Minibinder designs against an LTXXQ motif family protein

The target is an LTXXQ motif family protein from Flavobacteriaceae.

Target sequence: MKKIVLTLMLFSFALGFSQDDEGTYSKILDKQIEALQLSGDKKDAFVEISEKYFEKIKATRESEVSRMSKFKELKAIQDSKNKEMEALLTESEFETYKELQKENREMMKDRYKQQKKS

Starting binder sequence: QPPPAAADDDENDELEWLMIMVLLAEYQEMKEKFKKIAKENGIDEAAMEEMLDRIMEERFEEMEREFDQQ

Computed backbone of the complex, before any changes:
């Protein structure tokens, strides 16, 4: 049950296009906060960083640049996000954060394989 | 075959974006592996990052060719 909810939220976030994007993003963020057991100022900082980089990703998607330029921008965005999260989180929390991101990446790969016409 | 419609363009745009996001996912996986290797072997991170960039540009070109053939 919890695994199914997490899967659906990560899958929707990876797509980044539905009318439920902001609601789905909020549910994904809540699950990250819960998994990391964040509270207080650390929770607030985690949310602020997450929102900042979500907006940057949206802006990149909507931009009129080439595919390679989008990839390079996203690479820089994600590197910066990871550095900020690493500085915010303890070593243990950062390992959990990376595992959550790994799950999201695997779902995106599966989504791409399913959508690619065969 | 019907002419391209806005809905068909939107579907292709979604698949294109997903391709780019998959490449980003592969970059992140490779970067984590390379950081572990560099730490264990005393390899300079800047040299490792340069190698990763070359690998990912080649991977990007491969996936882009596959996408354009669809």
């Amino acid at each position: 049950m919890k695994k199914i909810v997490l899967t659906l939220m990560l899958f929707s976030f990876a797509l980044g296009f539905s009318q439920d994007d902001e609601g789905t993003y909020s549910k994904i963020l809540d699950k990250q906060i819960e998994a990391l057991q964040l509270s207080g100022d650390k929770k607030d900082a985690f949310v602020e960083i997450s929102e900042k980089y979500f907006e940057k990703i949206k802006a990149t998607r909507e931009s009129e640049v080439s595919r390679m330029s989008k990839f390079k921008e996203l690479k820089a965005i994600q590197d910066s996000k990871n550095k900020e999260m690493e500085a915010l989180l303890t070593e243990s929390e950062f390992e959990t954060y990376k595992e959550l991101q790994k799950e999201n990446r695997e779902m995106m790969k599966d989504r791409y394989k399913q959508q690619k016409k065969s | 075959q019907p002419p391209p419609a806005a809905a068909d363009d939107d579907e292709n745009d979604e698949l294109e974006w997903l391709m780019i996001m998959v490449l980003l996912a592969e970059y992140q996986e490779m970067k984590e592996k390379f950081k572990k290797i560099a730490k264990e072997n005393g390899i300079d991170e800047a040299a490792m990052e340069e190698m990763l960039d070359r690998i990912m540009e080649e991977r990007f070109e491969e996936m882009e060719r596959e996408f354009d053939q669809q």

All structures and binding outcomes here are a model's predictions, not measurements.

Design 1. Tyr27→Gln/Gln28→Trp ranks lower than the starting binder, which remains the baseline. Gln27 still lies against target Phe71 and Lys75 but lacks the tyrosine's hydrogen bond to target Asp79. Trp28 keeps contact with target Gln78 and trades target Arg105 for Lys98. A bulky indole may suit this polar patch poorly, though the two mutations are not tested separately.

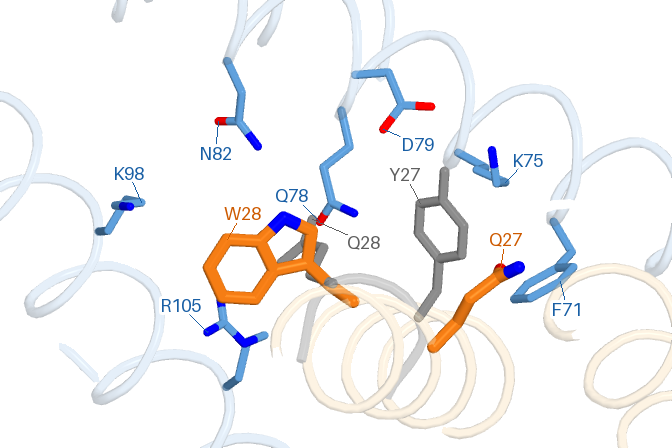
Tyr27→Gln/Gln28→Trp, with old side chains in gray, new ones in orange, and target residues including Phe71, Lys75, Gln78 and Asp79 in blue. Here and below, any dashes link polar atoms that lie close in one sampled model; the description keeps to bonds found in a majority of the models.

Design 2. Trp17→Phe/Leu18→Asn is predicted to be harmless, with no gain to carry forward. Phe17 retains target Arg61 and Leu74 but no longer reaches Ile57. Asn18 gives up the leucine's packing against target Arg111 and Tyr112 and hydrogen bonds to target Gln115. A smaller aromatic ring seems adequate at binder position 17, and the new hydrogen bond may offset some lost packing.

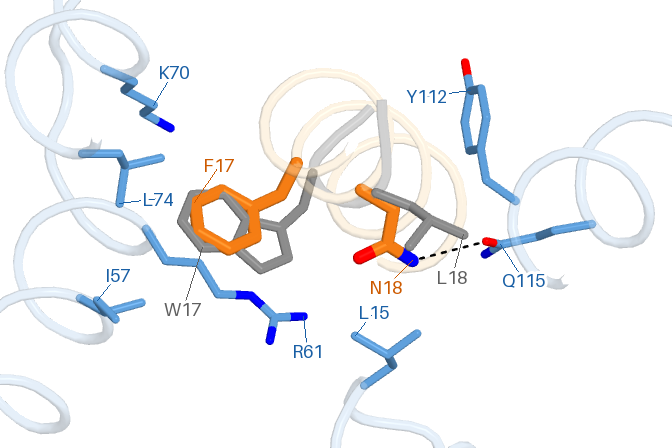
Trp17→Phe/Leu18→Asn among target Ile57, Arg61, Leu74, Tyr112 and Gln115.

Design 3. With Leu15→Met/Leu23→Met/Asp68→Gly, predicted affinity decreases. Both methionines keep the partners of the leucines they replace, and Met15 adds target Lys116. Gly68 has no stable contact where the aspartate forms a salt bridge with target Arg67. Losing that charge pair, along with glycine's low helix propensity, is a plausible cost, although the methionines could also contribute.

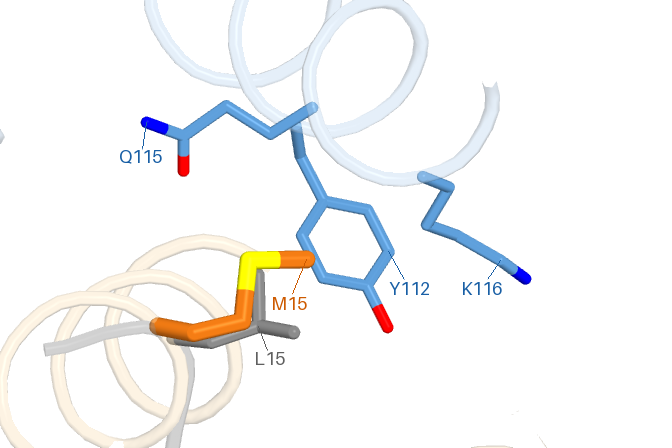
Leu15→Met beside target Tyr112, Gln115 and Lys116.

Design 4. Trp17→Tyr/Leu24→Val/Lys31→Asn ranks about level with the baseline and is not kept. Tyr17 holds target Arg61 but loses Ile57 and Leu74. Val24 stays on target Leu74 and exchanges Lys75 for Phe71, while Asn31 drops the salt bridge to target Asp79. New contacts elsewhere may compensate: binder Met21 reaches target Leu74, and binder Glu32 pairs with target Arg105.

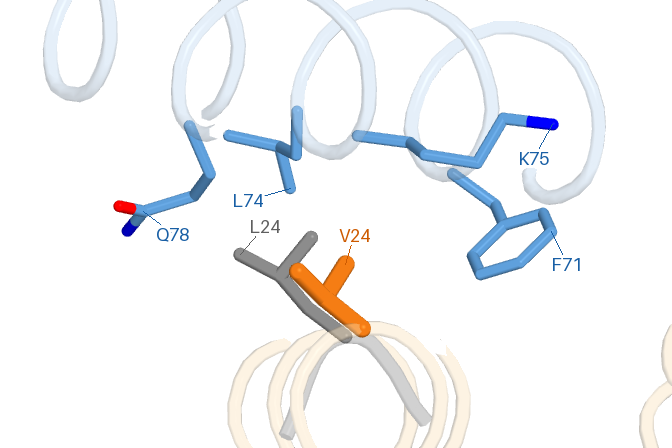
Leu24→Val with target Phe71, Leu74, Lys75 and Gln78.

Design 5. Asp53→Asn/Glu57→Lys is predicted to bind far worse. In the baseline, binder Asp53 forms a salt bridge with target Lys75, and binder Glu57 only grazes target Met68 and Lys72. The model cannot place the variant reliably, so its contacts are unknown. Removing two acids and adding a lysine probably weakens the attraction between the binder's second helix and this basic face of the target.

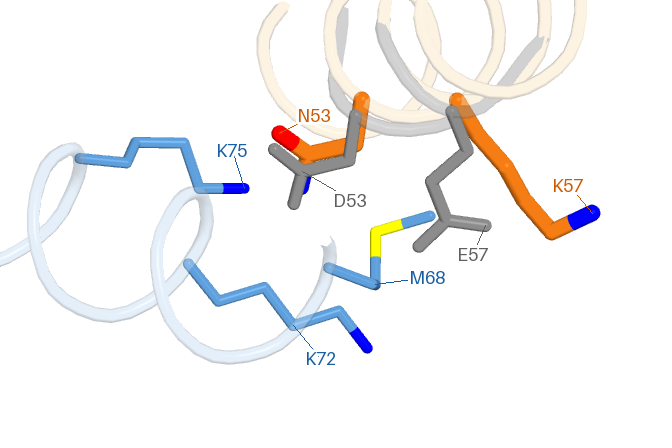
Asp53→Asn/Glu57→Lys laid onto the baseline pose, near target Met68, Lys72 and Lys75.

Design 6. Trp17→Gln/Glu29→Trp ranks far lower. Gln17 keeps only target Arg61, leaving the hydrophobic Ile57 and Leu74. Trp29 merely brushes target Arg105 and cannot replace the glutamate's salt bridge to target Lys109. The binder shifts position, and its Glu14 separates from target Arg61. The likely cost is the joint removal of an aromatic anchor and a charge pair from the first helix.

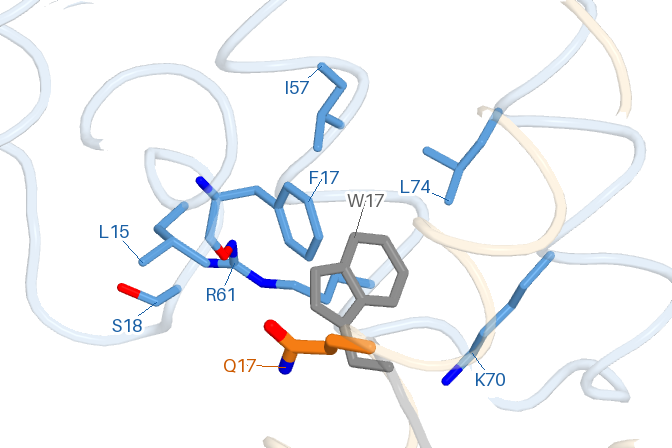
Trp17→Gln with nearby target residues, including Ile57, Arg61 and Leu74.

Design 7. Glu49→Asp/Glu57→Arg is much less likely to bind, by the model. The baseline has binder Glu49 near the like-charged target Asp79, but whether shortening it helps cannot be seen, because the variant has no dependable placement. As in design 5, binder position 57 turns positive next to target Lys72. Repulsion there would fit both results, though neither design isolates it.

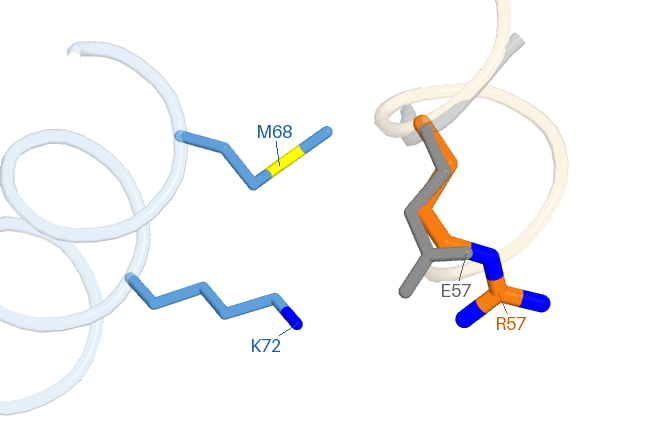
Glu57→Arg overlaid on the baseline pose, beside target Met68 and Lys72.

Design 8. For Glu16→Gln/Tyr27→Phe, predicted affinity decreases sharply. Gln16 still rests against target Arg67, but without the salt bridge, and binder Phe67 also loses that arginine. Phe27 retains target Lys75 while losing Phe71 and the hydrogen bond to Asp79. Both mutations roughly preserve shape, which suggests that the missing charge, the missing hydroxyl or both matter here.

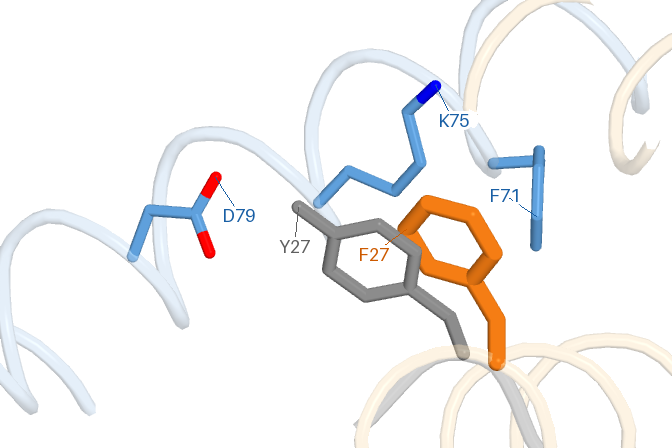
Tyr27→Phe facing target Phe71, Lys75 and Asp79.

Design 9. Leu15→Lys/Phe60→Met leaves predicted affinity about unchanged, and the baseline stands. Where the leucine packs against target Tyr112 and Gln115, Lys15 only skims Gln115. Met60 keeps target Arg67 and Met68 but loses Phe71, which binder Leu24 now touches. Neither original side chain appears essential, perhaps because other binder residues take up some of the packing.

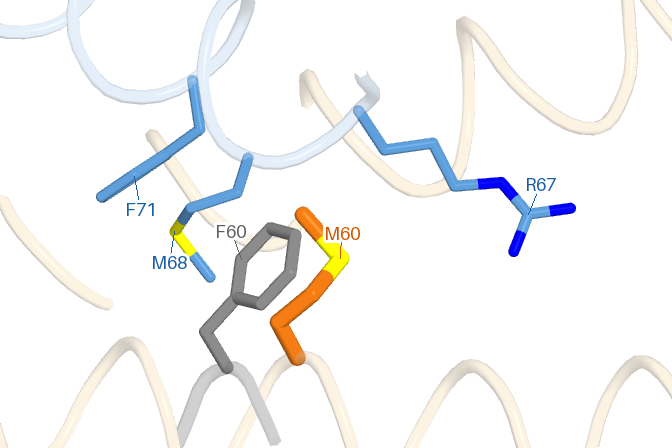
Phe60→Met next to target Arg67, Met68 and Phe71.

Design 10. Trp17→Arg/Leu18→Phe/Ile20→Leu is predicted to be very harmful. Arg17 gains a salt bridge to target Asp21, but gives up the tryptophan's packing and puts a positive charge beside target Arg61, which loses its pairing with binder Glu14. Phe18 makes only glancing contacts, and Leu20 sits on target Phe71 and Leu74, away from Arg67 and Lys70. The charge at position 17 is a reasonable suspect, but binder Leu15 also comes off target Tyr112 and Gln115, so the disruption is broad.

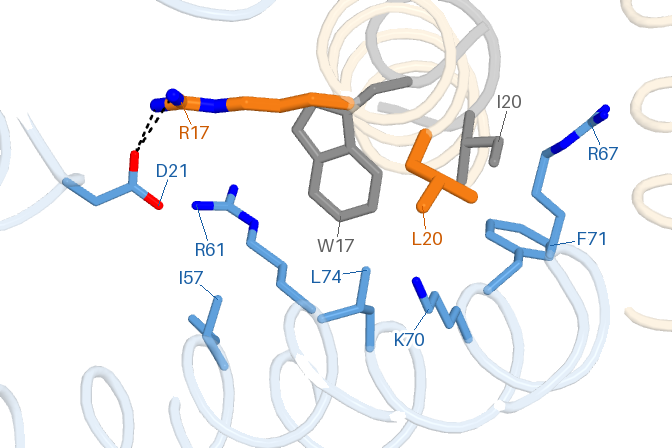
Trp17→Arg/Ile20→Leu among target Asp21, Arg61, Arg67, Phe71 and Leu74.

Design 11. Val22→Ile/Ala25→Asp is predicted to bind worse. Ile22 keeps the valine's contacts with target Lys109 and Tyr112, and Asp25 adds salt bridges to target Arg105 and Lys109. However, binder Glu29 loses its bridge to that lysine, and binder Gln28 loses the arginine. The new acid may simply compete for partners already in use, while paying to shed its water at the interface.

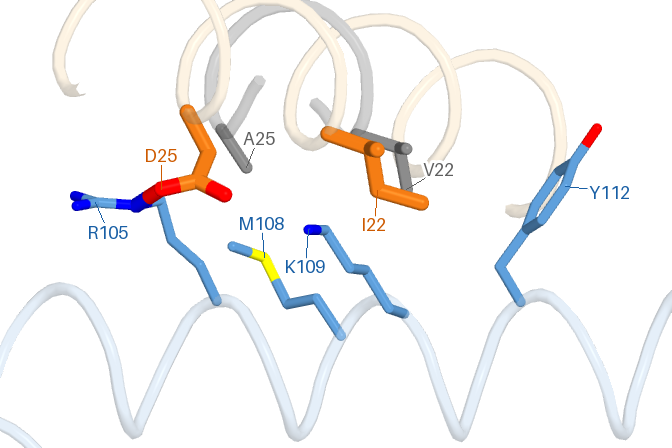
Val22→Ile/Ala25→Asp against target Arg105, Met108, Lys109 and Tyr112.

Design 12. Glu16→Trp/Leu18→Val ranks lower. Trp16 lies against target Arg67 but cannot form the glutamate's salt bridge, and binder Asp13 pairs with the arginine instead. The shorter Val18 loses target Arg111 and hardly reaches Tyr112, while binder Ile20 leaves target Arg67 and Lys70. With design 8, this suggests a preference for an acid at position 16, though thinner packing may share the blame.

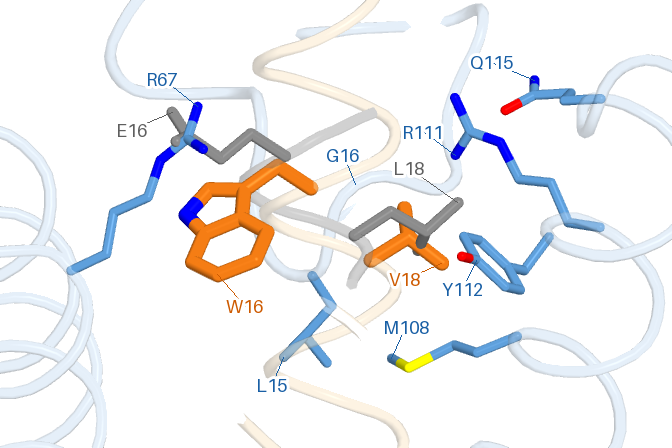
Glu16→Trp/Leu18→Val with target Arg67, Met108, Arg111 and Tyr112.

Design 13. Leu18→Met/Ile20→Leu is predicted to bind better and becomes the baseline. Met18 keeps target Arg111 and Tyr112 and extends to Gln115. Leu20 holds target Arg67 and Lys70, although both it and binder Tyr27 now miss target Phe71. The flexible methionine may fit better among the target's long side chains, and leucine favors a helix more than isoleucine does. Leu20 also appears in design 10, so it does not guarantee a gain, and the credit belongs to the pair.

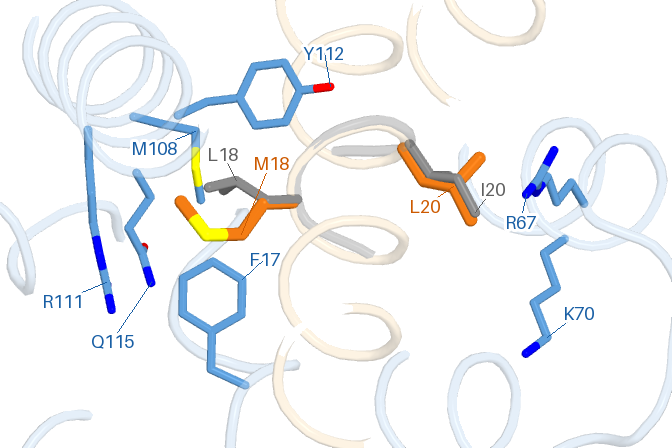
Leu18→Met/Ile20→Leu beside target Arg67, Lys70, Arg111, Tyr112 and Gln115.

Design 14. Trp17→Gly/Phe60→Leu ranks far lower than the new baseline. Gly17 has no side chain to cover target Ile57, Arg61 and Leu74, and it may also loosen the helix. Leu60 keeps target Met68 but loses Arg67 and Phe71. Since design 9 tolerates a nonaromatic residue at binder position 60, the missing ring at 17 is the likelier cause.

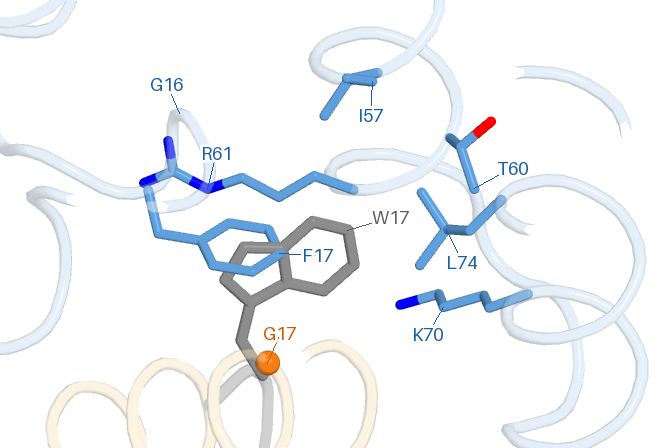
Trp17→Gly near target Phe17, Ile57, Arg61 and Leu74.

Design 15. With Tyr27→Gln/Phe60→Val/Glu64→Ser, predicted affinity increases, and all three mutations join the baseline. Gln27 gives up target Asp79, keeps Lys75 and picks up Phe71. Val60 retains target Met68 and Phe71 but not Arg67, which Ser64 touches without the former salt bridge. Elsewhere, binder Gln28 gains a hydrogen bond to target Asn82, and binder Glu57 settles against target Met68 and Lys72. Smaller side chains may let the second helix sit closer. Tyr27→Gln is also part of the lower-ranked design 1, so its own contribution is unresolved.

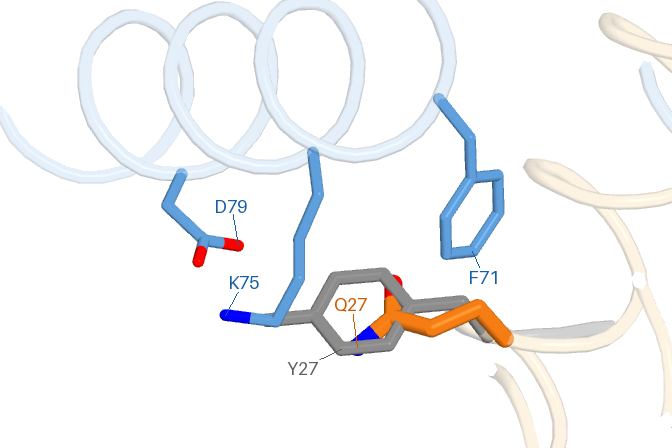
Tyr27→Gln alongside target Phe71, Lys75 and Asp79.

Design 16. Leu15→Lys/Leu20→Ala is about as likely to bind as the baseline, by the model, and is not adopted. Lys15 keeps target Gln115 and loses Tyr112. Ala20 falls short of target Arg67 and Lys70, with only a faint touch on Leu74. Binder Met19 now reaches that arginine, which may help explain why so much lost packing costs so little.

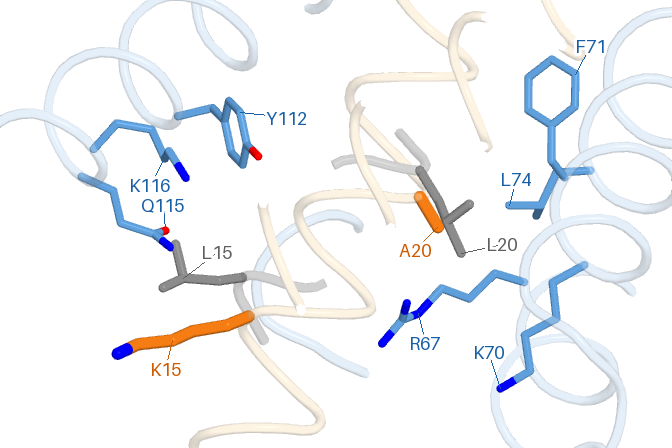
Leu15→Lys/Leu20→Ala with target Arg67, Lys70, Leu74, Tyr112 and Gln115.

Design 17. Glu16→Ser/Val22→Gln/Leu24→Ala is predicted to bind far worse. Ser16 replaces the salt bridge to target Arg67 with a hydrogen bond. Gln22 hydrogen bonds to the backbone of target Met108 but leaves Tyr112, and binder Met21 loses target Met108. Ala24 touches target Phe71 and Leu74 but no longer Lys75 or Gln78. The new hydrogen bonds apparently do not repay the lost charge pair and nonpolar packing.

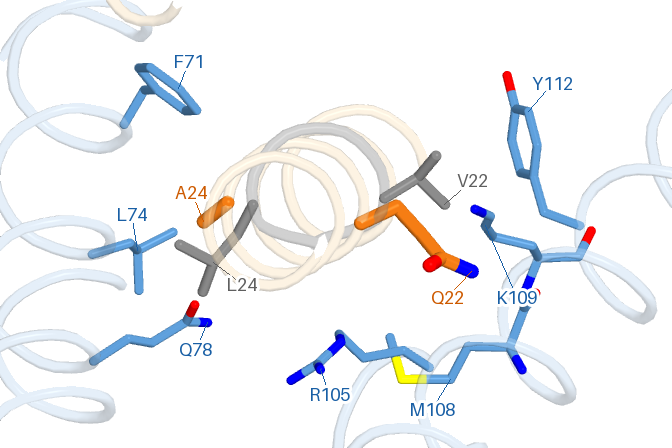
Val22→Gln/Leu24→Ala among target Phe71, Leu74, Met108, Lys109 and Tyr112.

The best design overall is design 15, which carries Leu18→Met/Ile20→Leu/Tyr27→Gln/Phe60→Val/Glu64→Ser. It is predicted to bind better than the start, and its interface is modelled with confidence.

Final binder sequence: QPPPAAADDDENDELEWMMLMVLLAEQQEMKEKFKKIAKENGIDEAAMEEMLDRIMEERVEEMSREFDQQ

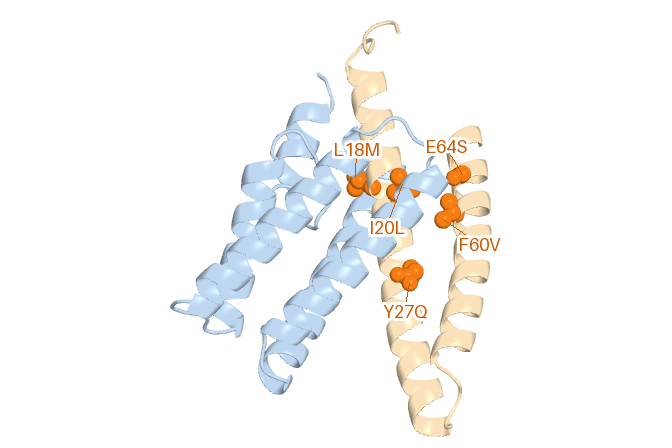
The final complex, with the target in pale blue, the binder in pale orange and the side chains that differ from the start as orange spheres.

The predictions favor a binder whose first helix lays a nonpolar face against target Phe71, Leu74, Met108 and Tyr112. Because every design combines mutations, the preferences at single positions are inferences. The clearest is an aromatic ring at binder position 17, against target Arg61: tryptophan, phenylalanine and tyrosine are all accepted, whereas designs with glutamine, arginine or glycine rank far lower. Methionine at 18 with leucine at 20 is the favored pairing, supported by nonpolar residues at 21 to 24 and alanine at 25. Positions 15 and 20 can be forgiving.

Around that face, the predictions favor acids that meet the target's basic residues: binder Glu16 and Asp68 at target Arg67, binder Glu29 at target Lys109, binder Asp53 at target Lys75, and binder Glu57 at target Lys72. They disfavor designs that remove these acids, especially those with a positive charge at 57. More salt bridges are not always better, however: the design with aspartate at binder position 25 ranks lower, while the favored combination of glutamine at 27, valine at 60 and serine at 64 gives up the bridge from position 64 and gains packing along the second helix.